Side-chain swaps in a minibinder against a VapC family toxin

A surface that mixes acidic side chains with nonpolar ones poses a chemical problem: a binder has to cover the greasy parts while accommodating charges that are comfortable in water. The target here, a type II toxin-antitoxin system VapC family toxin from Cyanophyceae, presents such a site, built mostly from helices. Every structure and binding effect described below is inferred by computation, not observed in an experiment.

Target sequence: MIYVDTSFLAPLYIEETTSLQVEAYLRSQPPRQISISEWTQVEFASLVSRRVRMGELESEQVLTIFHTFEADCTNIYTVLNVSSLDFQLATSLLRQDKTTLRAGDALHLAIAQNHQVQEFLTLDKALANTAQTFGLAVSNGGIDL

Starting design, a minibinder of 63 residues: MKTKEEKRKERLLEIYKEFREEGGSSPNDFYKYAKEKAKEEGLDIEWYDFMEVLMFVRYVLPR

The binder meets the target mainly through its second and third helices and the loop leading into the second. Each candidate makes one swap in the working design, meaning the best design so far, and is compared with it. A swap is carried forward only if it ranks better.

Arg58Glu, in the binder's third helix, is a predicted loss for binding. The arginine lies against target Thr68 and forms a salt bridge with target Asp72. With glutamate, the binder cannot be placed reliably, so its new contacts are unknown. A likely explanation is that reversing the charge turns attraction to Asp72 into repulsion. Arg58 stays.

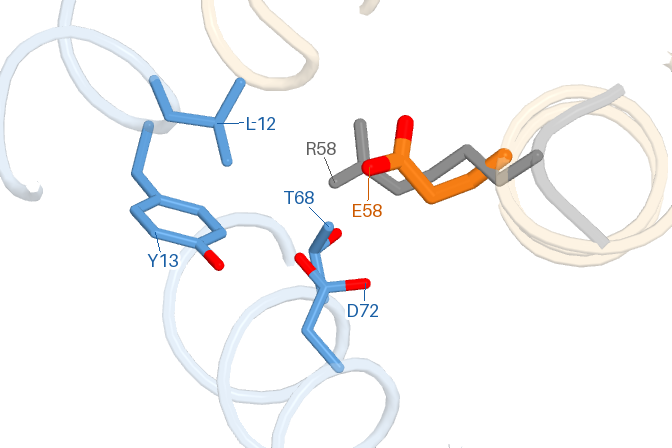
Arg58Glu laid onto the earlier design's pose, with the old side chain gray, the new one orange, and target Leu12, Tyr13, Thr68 and Asp72 blue. Throughout, dashed lines are the polar contacts of just the one model drawn; a bond that most other predictions lack is treated as absent in the text.

As a variant of the working design, Trp47Val is expected to be a weaker binder. This third-helix tryptophan spreads across target Glu60, Leu63 and His67 and hydrogen-bonds to target Thr64. The valine candidate yields no dependable model of the complex, but so small a side chain could hardly cover the same area, and it has no hydrogen-bond donor. The tryptophan is kept.

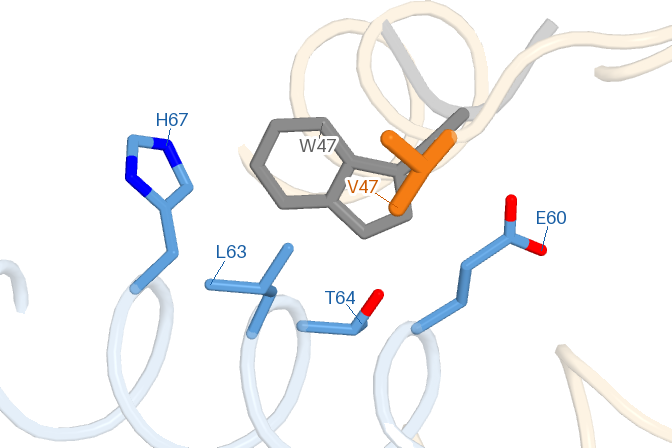
Trp47Val beside target Glu60, Leu63, Thr64 and His67.

After Ser26Leu, in the binder's loop, the modelled interface is plausibly as stable as before. Serine touches target Tyr13, Ile14 and Glu15 and hydrogen-bonds to the last. Leucine gives up those bonds and Tyr13 but reaches target Leu12 and Ser19, while binder Ser25, Pro27 and Asp29 lose some packing. Gains and losses appear to cancel, and the swap is set aside.

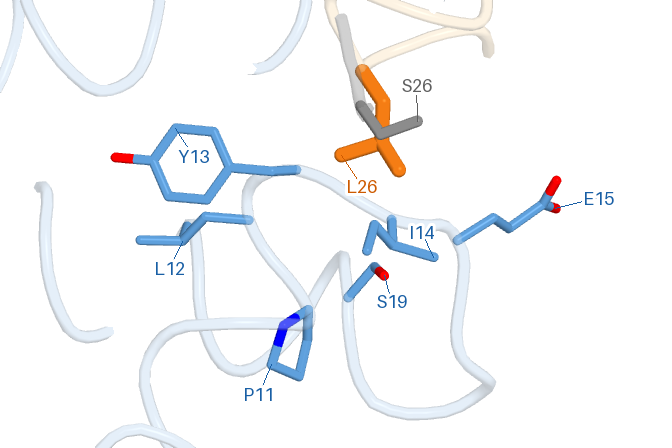
Ser26Leu with target Pro11 through Glu15 and Ser19.

The computed effect of Arg58Leu on binding is negative. The candidate's placement is too uncertain to read contacts from, but leucine cannot replace the salt bridge to target Asp72. Since a neutral side chain falls short here as well as an acidic one, repulsion alone cannot explain both results, and the arginine probably contributes something of its own. It remains in place.

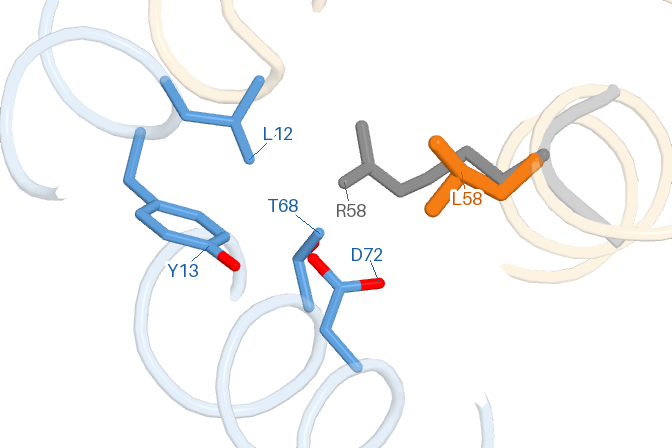
Arg58Leu laid onto the earlier design's pose, near target Leu12, Tyr13, Thr68 and Asp72.

The modelled complex suggests that Asp29Ser, in the second helix, tightens binding. The aspartate sits against target Glu15, bringing negative charges together. Serine keeps the contact and offers a hydrogen bond, so relief of repulsion is a reasonable explanation. Elsewhere, binder Lys35 gains a salt bridge to target Glu58, and binder Asn28 stops resting on target Gln61. This candidate becomes the working design.

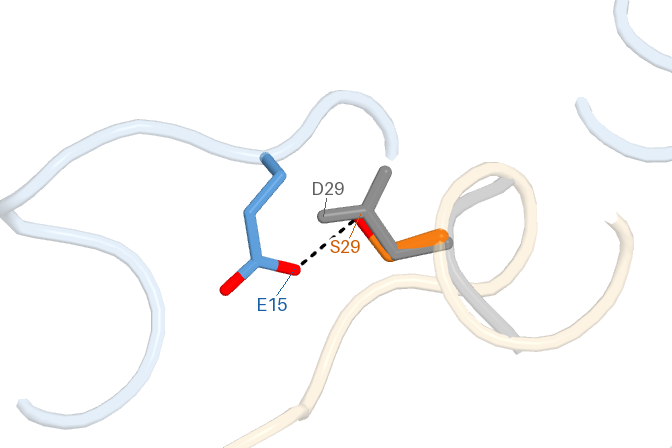
Asp29Ser next to target Glu15.

Per the model, binding after Asn28Arg moves sharply downward. Near the start of the second helix, the asparagine hydrogen-bonds to the backbone of target Glu15 and lies against target Ile65. No trustworthy arrangement emerges for arginine, which may simply be too long for a position so close to the target's main chain. The swap is dropped.

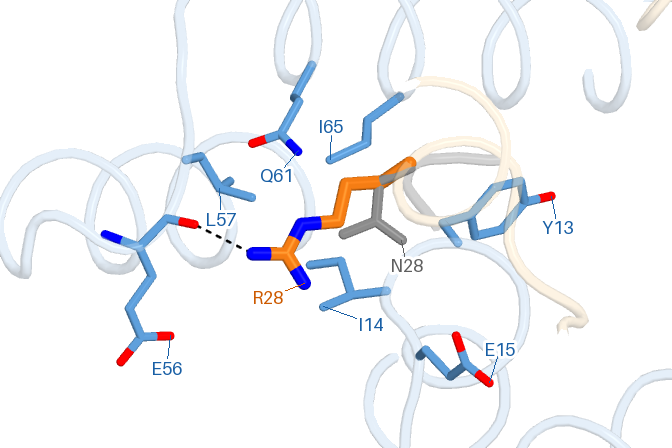
Asn28Arg among target residues including Tyr13, Ile14, Glu15, Gln61 and Ile65.

Tyr59Phe, in the third helix, is a computed loss for binding. Tyrosine rests on target Ala71, Asn75 and Ile76 and hydrogen-bonds to both the backbone and side chain of target Asp72. Phenylalanine still covers much of this patch but makes neither bond. Because the two residues differ only by a hydroxyl, that group probably accounts for the difference. Tyr59 stays.

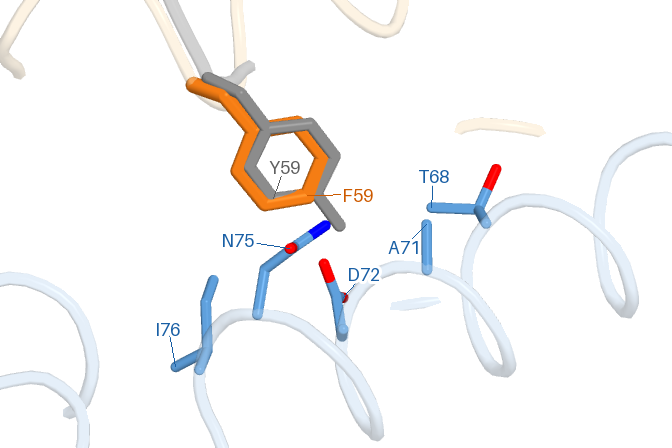
Tyr59Phe with target Thr68, Ala71, Asp72, Asn75 and Ile76.

The Arg20Lys candidate, altered in the first helix, is predicted to bind more weakly than the working design. Both side chains form a salt bridge with target Glu23. The other changes even look helpful: binder positions 20 and 63 no longer hold positive charge near target Arg27, and binder Ser25 gains a hydrogen bond to target Glu15. The contacts do not explain this result. Arginine is retained.

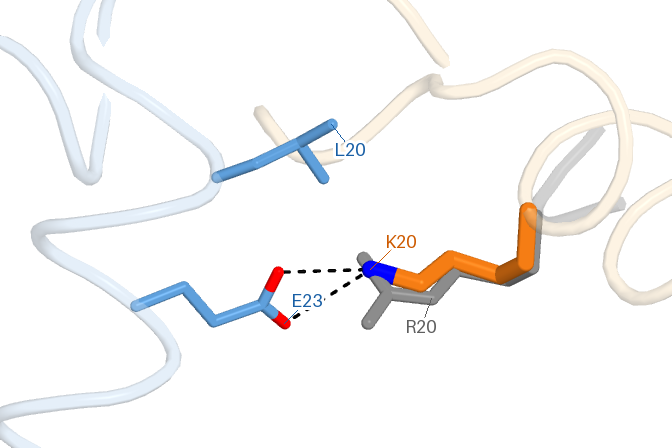
Arg20Lys near target Leu20 and Glu23.

With Lys35Ile, in the second helix, the predicted interface is plausibly no more or less stable. The lysine's salt bridge to target Glu58 disappears, and isoleucine finds no lasting contact. That bridge seems to be worth little, as is common when water competes for both charges. The working design keeps Lys35.

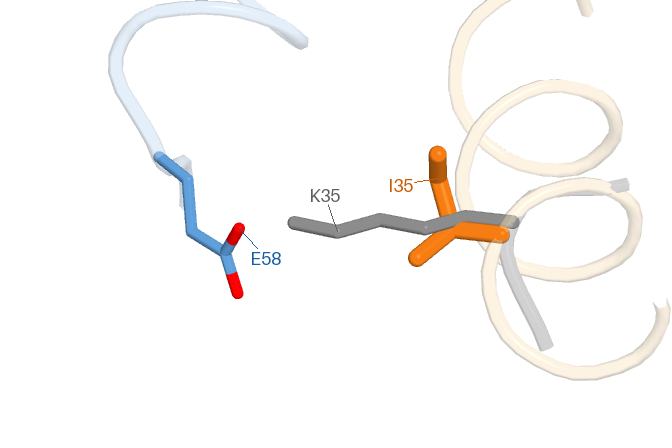
Lys35Ile and target Glu58.

Asn28Asp has a positive effect on predicted binding. Aspartate preserves the hydrogen bond to the backbone of target Glu15 and the contact with target Ile65, and adds packing against target Ile14 and a backbone hydrogen bond to target Gln61. Binder Phe50 meanwhile loses touch with target Thr64. The new charge lies near that of Glu15, but the closer fit apparently outweighs the repulsion. Asp28 is carried forward.

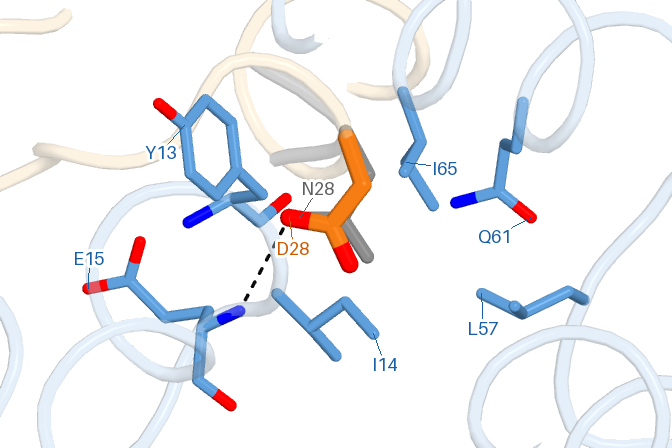
Asn28Asp with target Tyr13, Ile14, Glu15, Leu57, Gln61 and Ile65.

Modelling suggests that Arg63Trp, at the binder's C-terminus, leaves binding essentially unchanged. In the working design, this arginine only grazes target Arg27, Gln29 and Ile76. Tryptophan settles against Arg27, but a contact made by a presumably mobile chain end may add little. The swap is not adopted.

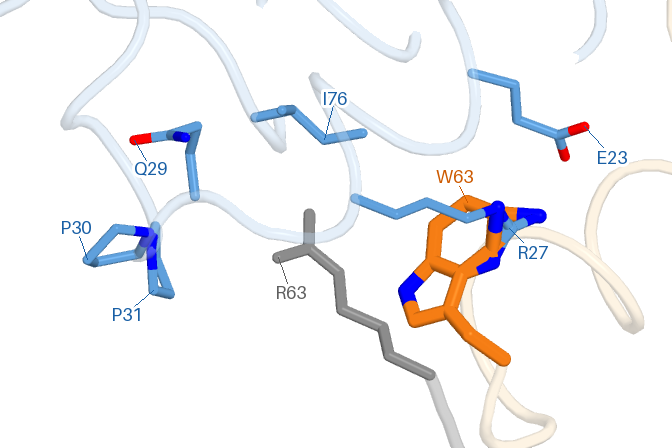
Arg63Trp near target residues including Glu23, Arg27, Gln29 and Ile76.

After Ser26Ala, computed binding moves upward. Alanine keeps the serine's contacts with target Tyr13, Ile14 and Glu15, including the hydrogen bond from its own backbone to Glu15. The hydroxyl's bonds to that residue vanish, as does the one from binder Ser29. The contacts alone do not explain a gain, though a methyl group may be cheaper to bury than a hydroxyl while avoiding the rearrangement seen with leucine. Ala26 joins the working design.

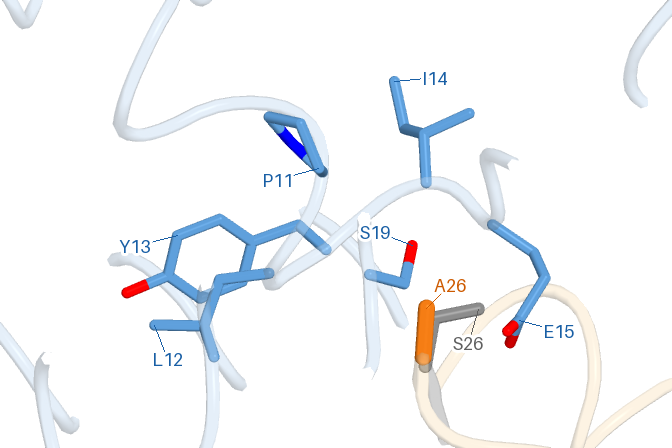
Ser26Ala with target Pro11 through Glu15 and Ser19.

Asp28Val is a large predicted loss for binding. The aspartate residue now makes backbone-mediated hydrogen bonds with target Tyr13, Glu15 and Gln61 and touches target Ile14 and Ile65. Valine merely leans on Gln61 and Ile65. Binder Ser29 regains its bond to target Glu15, while binder Tyr59 loses one to the backbone of target Ala71. Removing the like charge seems poor compensation for losing the polar network, so Asp28 stays.

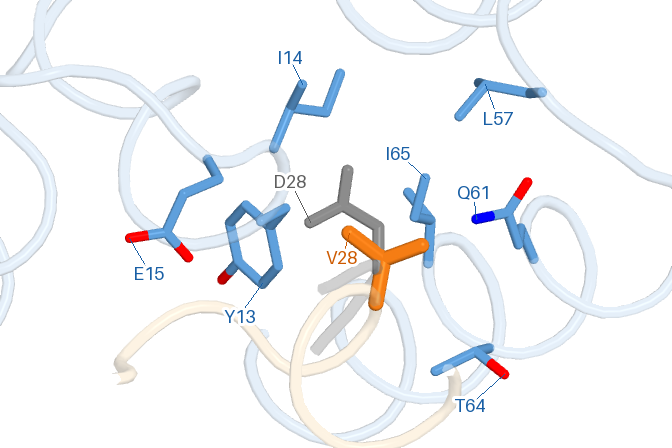
Asp28Val among target residues including Tyr13, Ile14, Glu15, Gln61 and Ile65.

As a variant of the working design, Leu54Phe is modelled as an equally effective binder. This third-helix leucine only brushes target Thr64 and Thr68, whereas the larger ring makes fuller contact with Thr68. The added contact brings no evident benefit, and Leu54 remains.

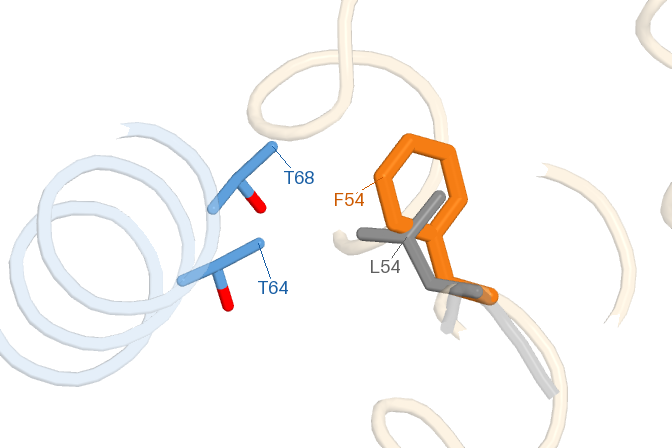
Leu54Phe beside target Thr64 and Thr68.

The computed interface after Phe50Ile, also in the third helix, is plausibly more stable. Neither side chain holds a persistent contact with the target, and the salt bridge from binder Lys35 to target Glu58 is lost, so the contacts offer no explanation. An effect on the binder's own packing is possible but speculative. Ile50 enters the working design.

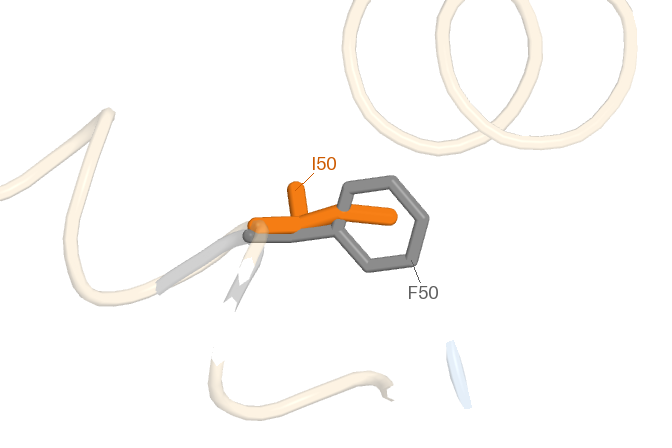
Phe50Ile, with no target residue close enough to be drawn.

The expected effect of Ser25Ala on binding is neutral. Alanine retains this loop position's backbone hydrogen bond to target Glu15 and its contacts with target Ser19 and Leu20. Only the hydroxyl's bond to target Glu23 goes, which suggests that it is dispensable. With nothing gained, Ser25 is kept.

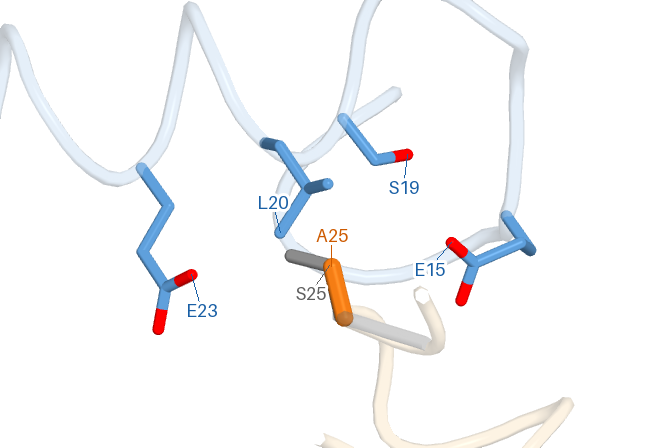
Ser25Ala with target Glu15, Ser19, Leu20 and Glu23.

The modelled complex indicates that Tyr59Val loosens binding. Tyrosine hydrogen-bonds to target Ala71 and Asp72 and lies against target Asn75 and Ile76, while valine makes no consistent contact at all. Binder Leu54 now meets target Thr68, apparently without making up the deficit. Read alongside phenylalanine, this suggests that the position needs both reach and a polar tip. The tyrosine is retained.

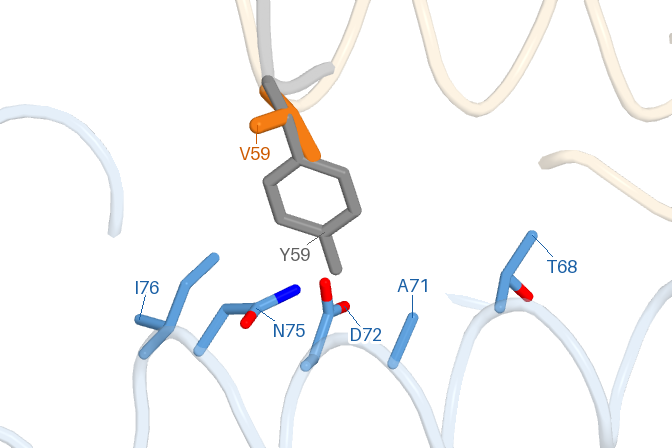
Tyr59Val with target Thr68, Ala71, Asp72, Asn75 and Ile76.

Per the model, Arg20Asn shifts binding downward. The salt bridge to target Glu23 is gone, and asparagine makes only glancing contact with target Leu20. A short, neutral side chain probably lacks both the length and the charge to engage the glutamate. The working design is unchanged.

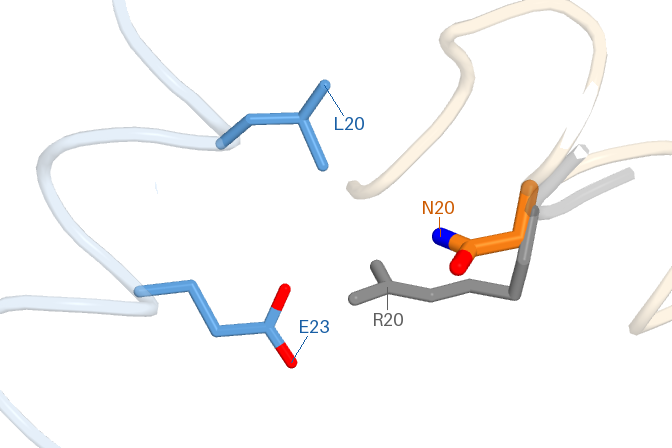
Arg20Asn near target Leu20 and Glu23.

Arg20Asp is a predicted loss for binding. Aspartate forfeits the salt bridge to target Glu23 and establishes nothing in its place. Its negative charge is an unlikely match for that glutamate, but charge cannot be the whole story, since lysine also ranks lower. Arginine's long reach and broad guanidinium group may be what the alternatives all lack. Arg20 stays.

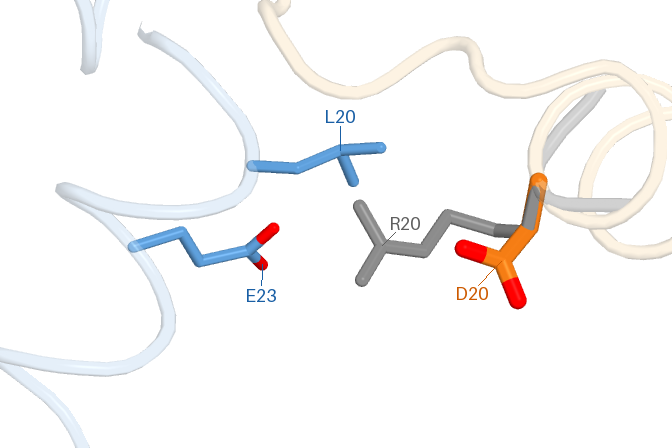
Arg20Asp near target Leu20 and Glu23.

The best design overall carries Ser26Ala + Asn28Asp + Asp29Ser + Phe50Ile. It ranks far above the starting design in predicted binding, and its interface is modelled with confidence.

Final sequence: MKTKEEKRKERLLEIYKEFREEGGSAPDSFYKYAKEKAKEEGLDIEWYDIMEVLMFVRYVLPR

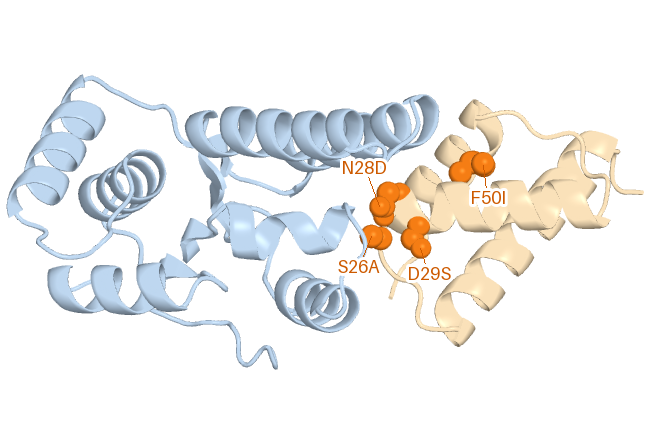
The whole final complex, with the target pale blue, the binder pale orange and the side chains that differ from the start as orange spheres.

Against the target's stretch from Tyr13 to Glu15, the predictions favor compact binder side chains: alanine at 26, aspartate at 28 and serine at 29. Position 28 is especially sensitive, with large predicted losses for both bulky arginine and nonpolar valine. Charge has to be judged position by position. An acid near target Glu15 is better avoided at binder position 29, yet is preferred at 28, where it can hydrogen-bond to the target's backbone.

Across the target's helices, the predictions favor long or broad side chains that carry a polar group. Binder Trp47 covers the patch around target Thr64 and His67, binder Arg58 and Tyr59 converge on target Asp72, and binder Arg20 pairs with target Glu23. Shrinking these aromatics, removing the tyrosine's hydroxyl or replacing either arginine is disfavored in every case tried. Isoleucine is preferred to phenylalanine at binder position 50, for reasons the contacts leave open. Larger rings at binder positions 54 and 63, the salt bridge from 35 and the hydroxyl at 25 make little predicted difference.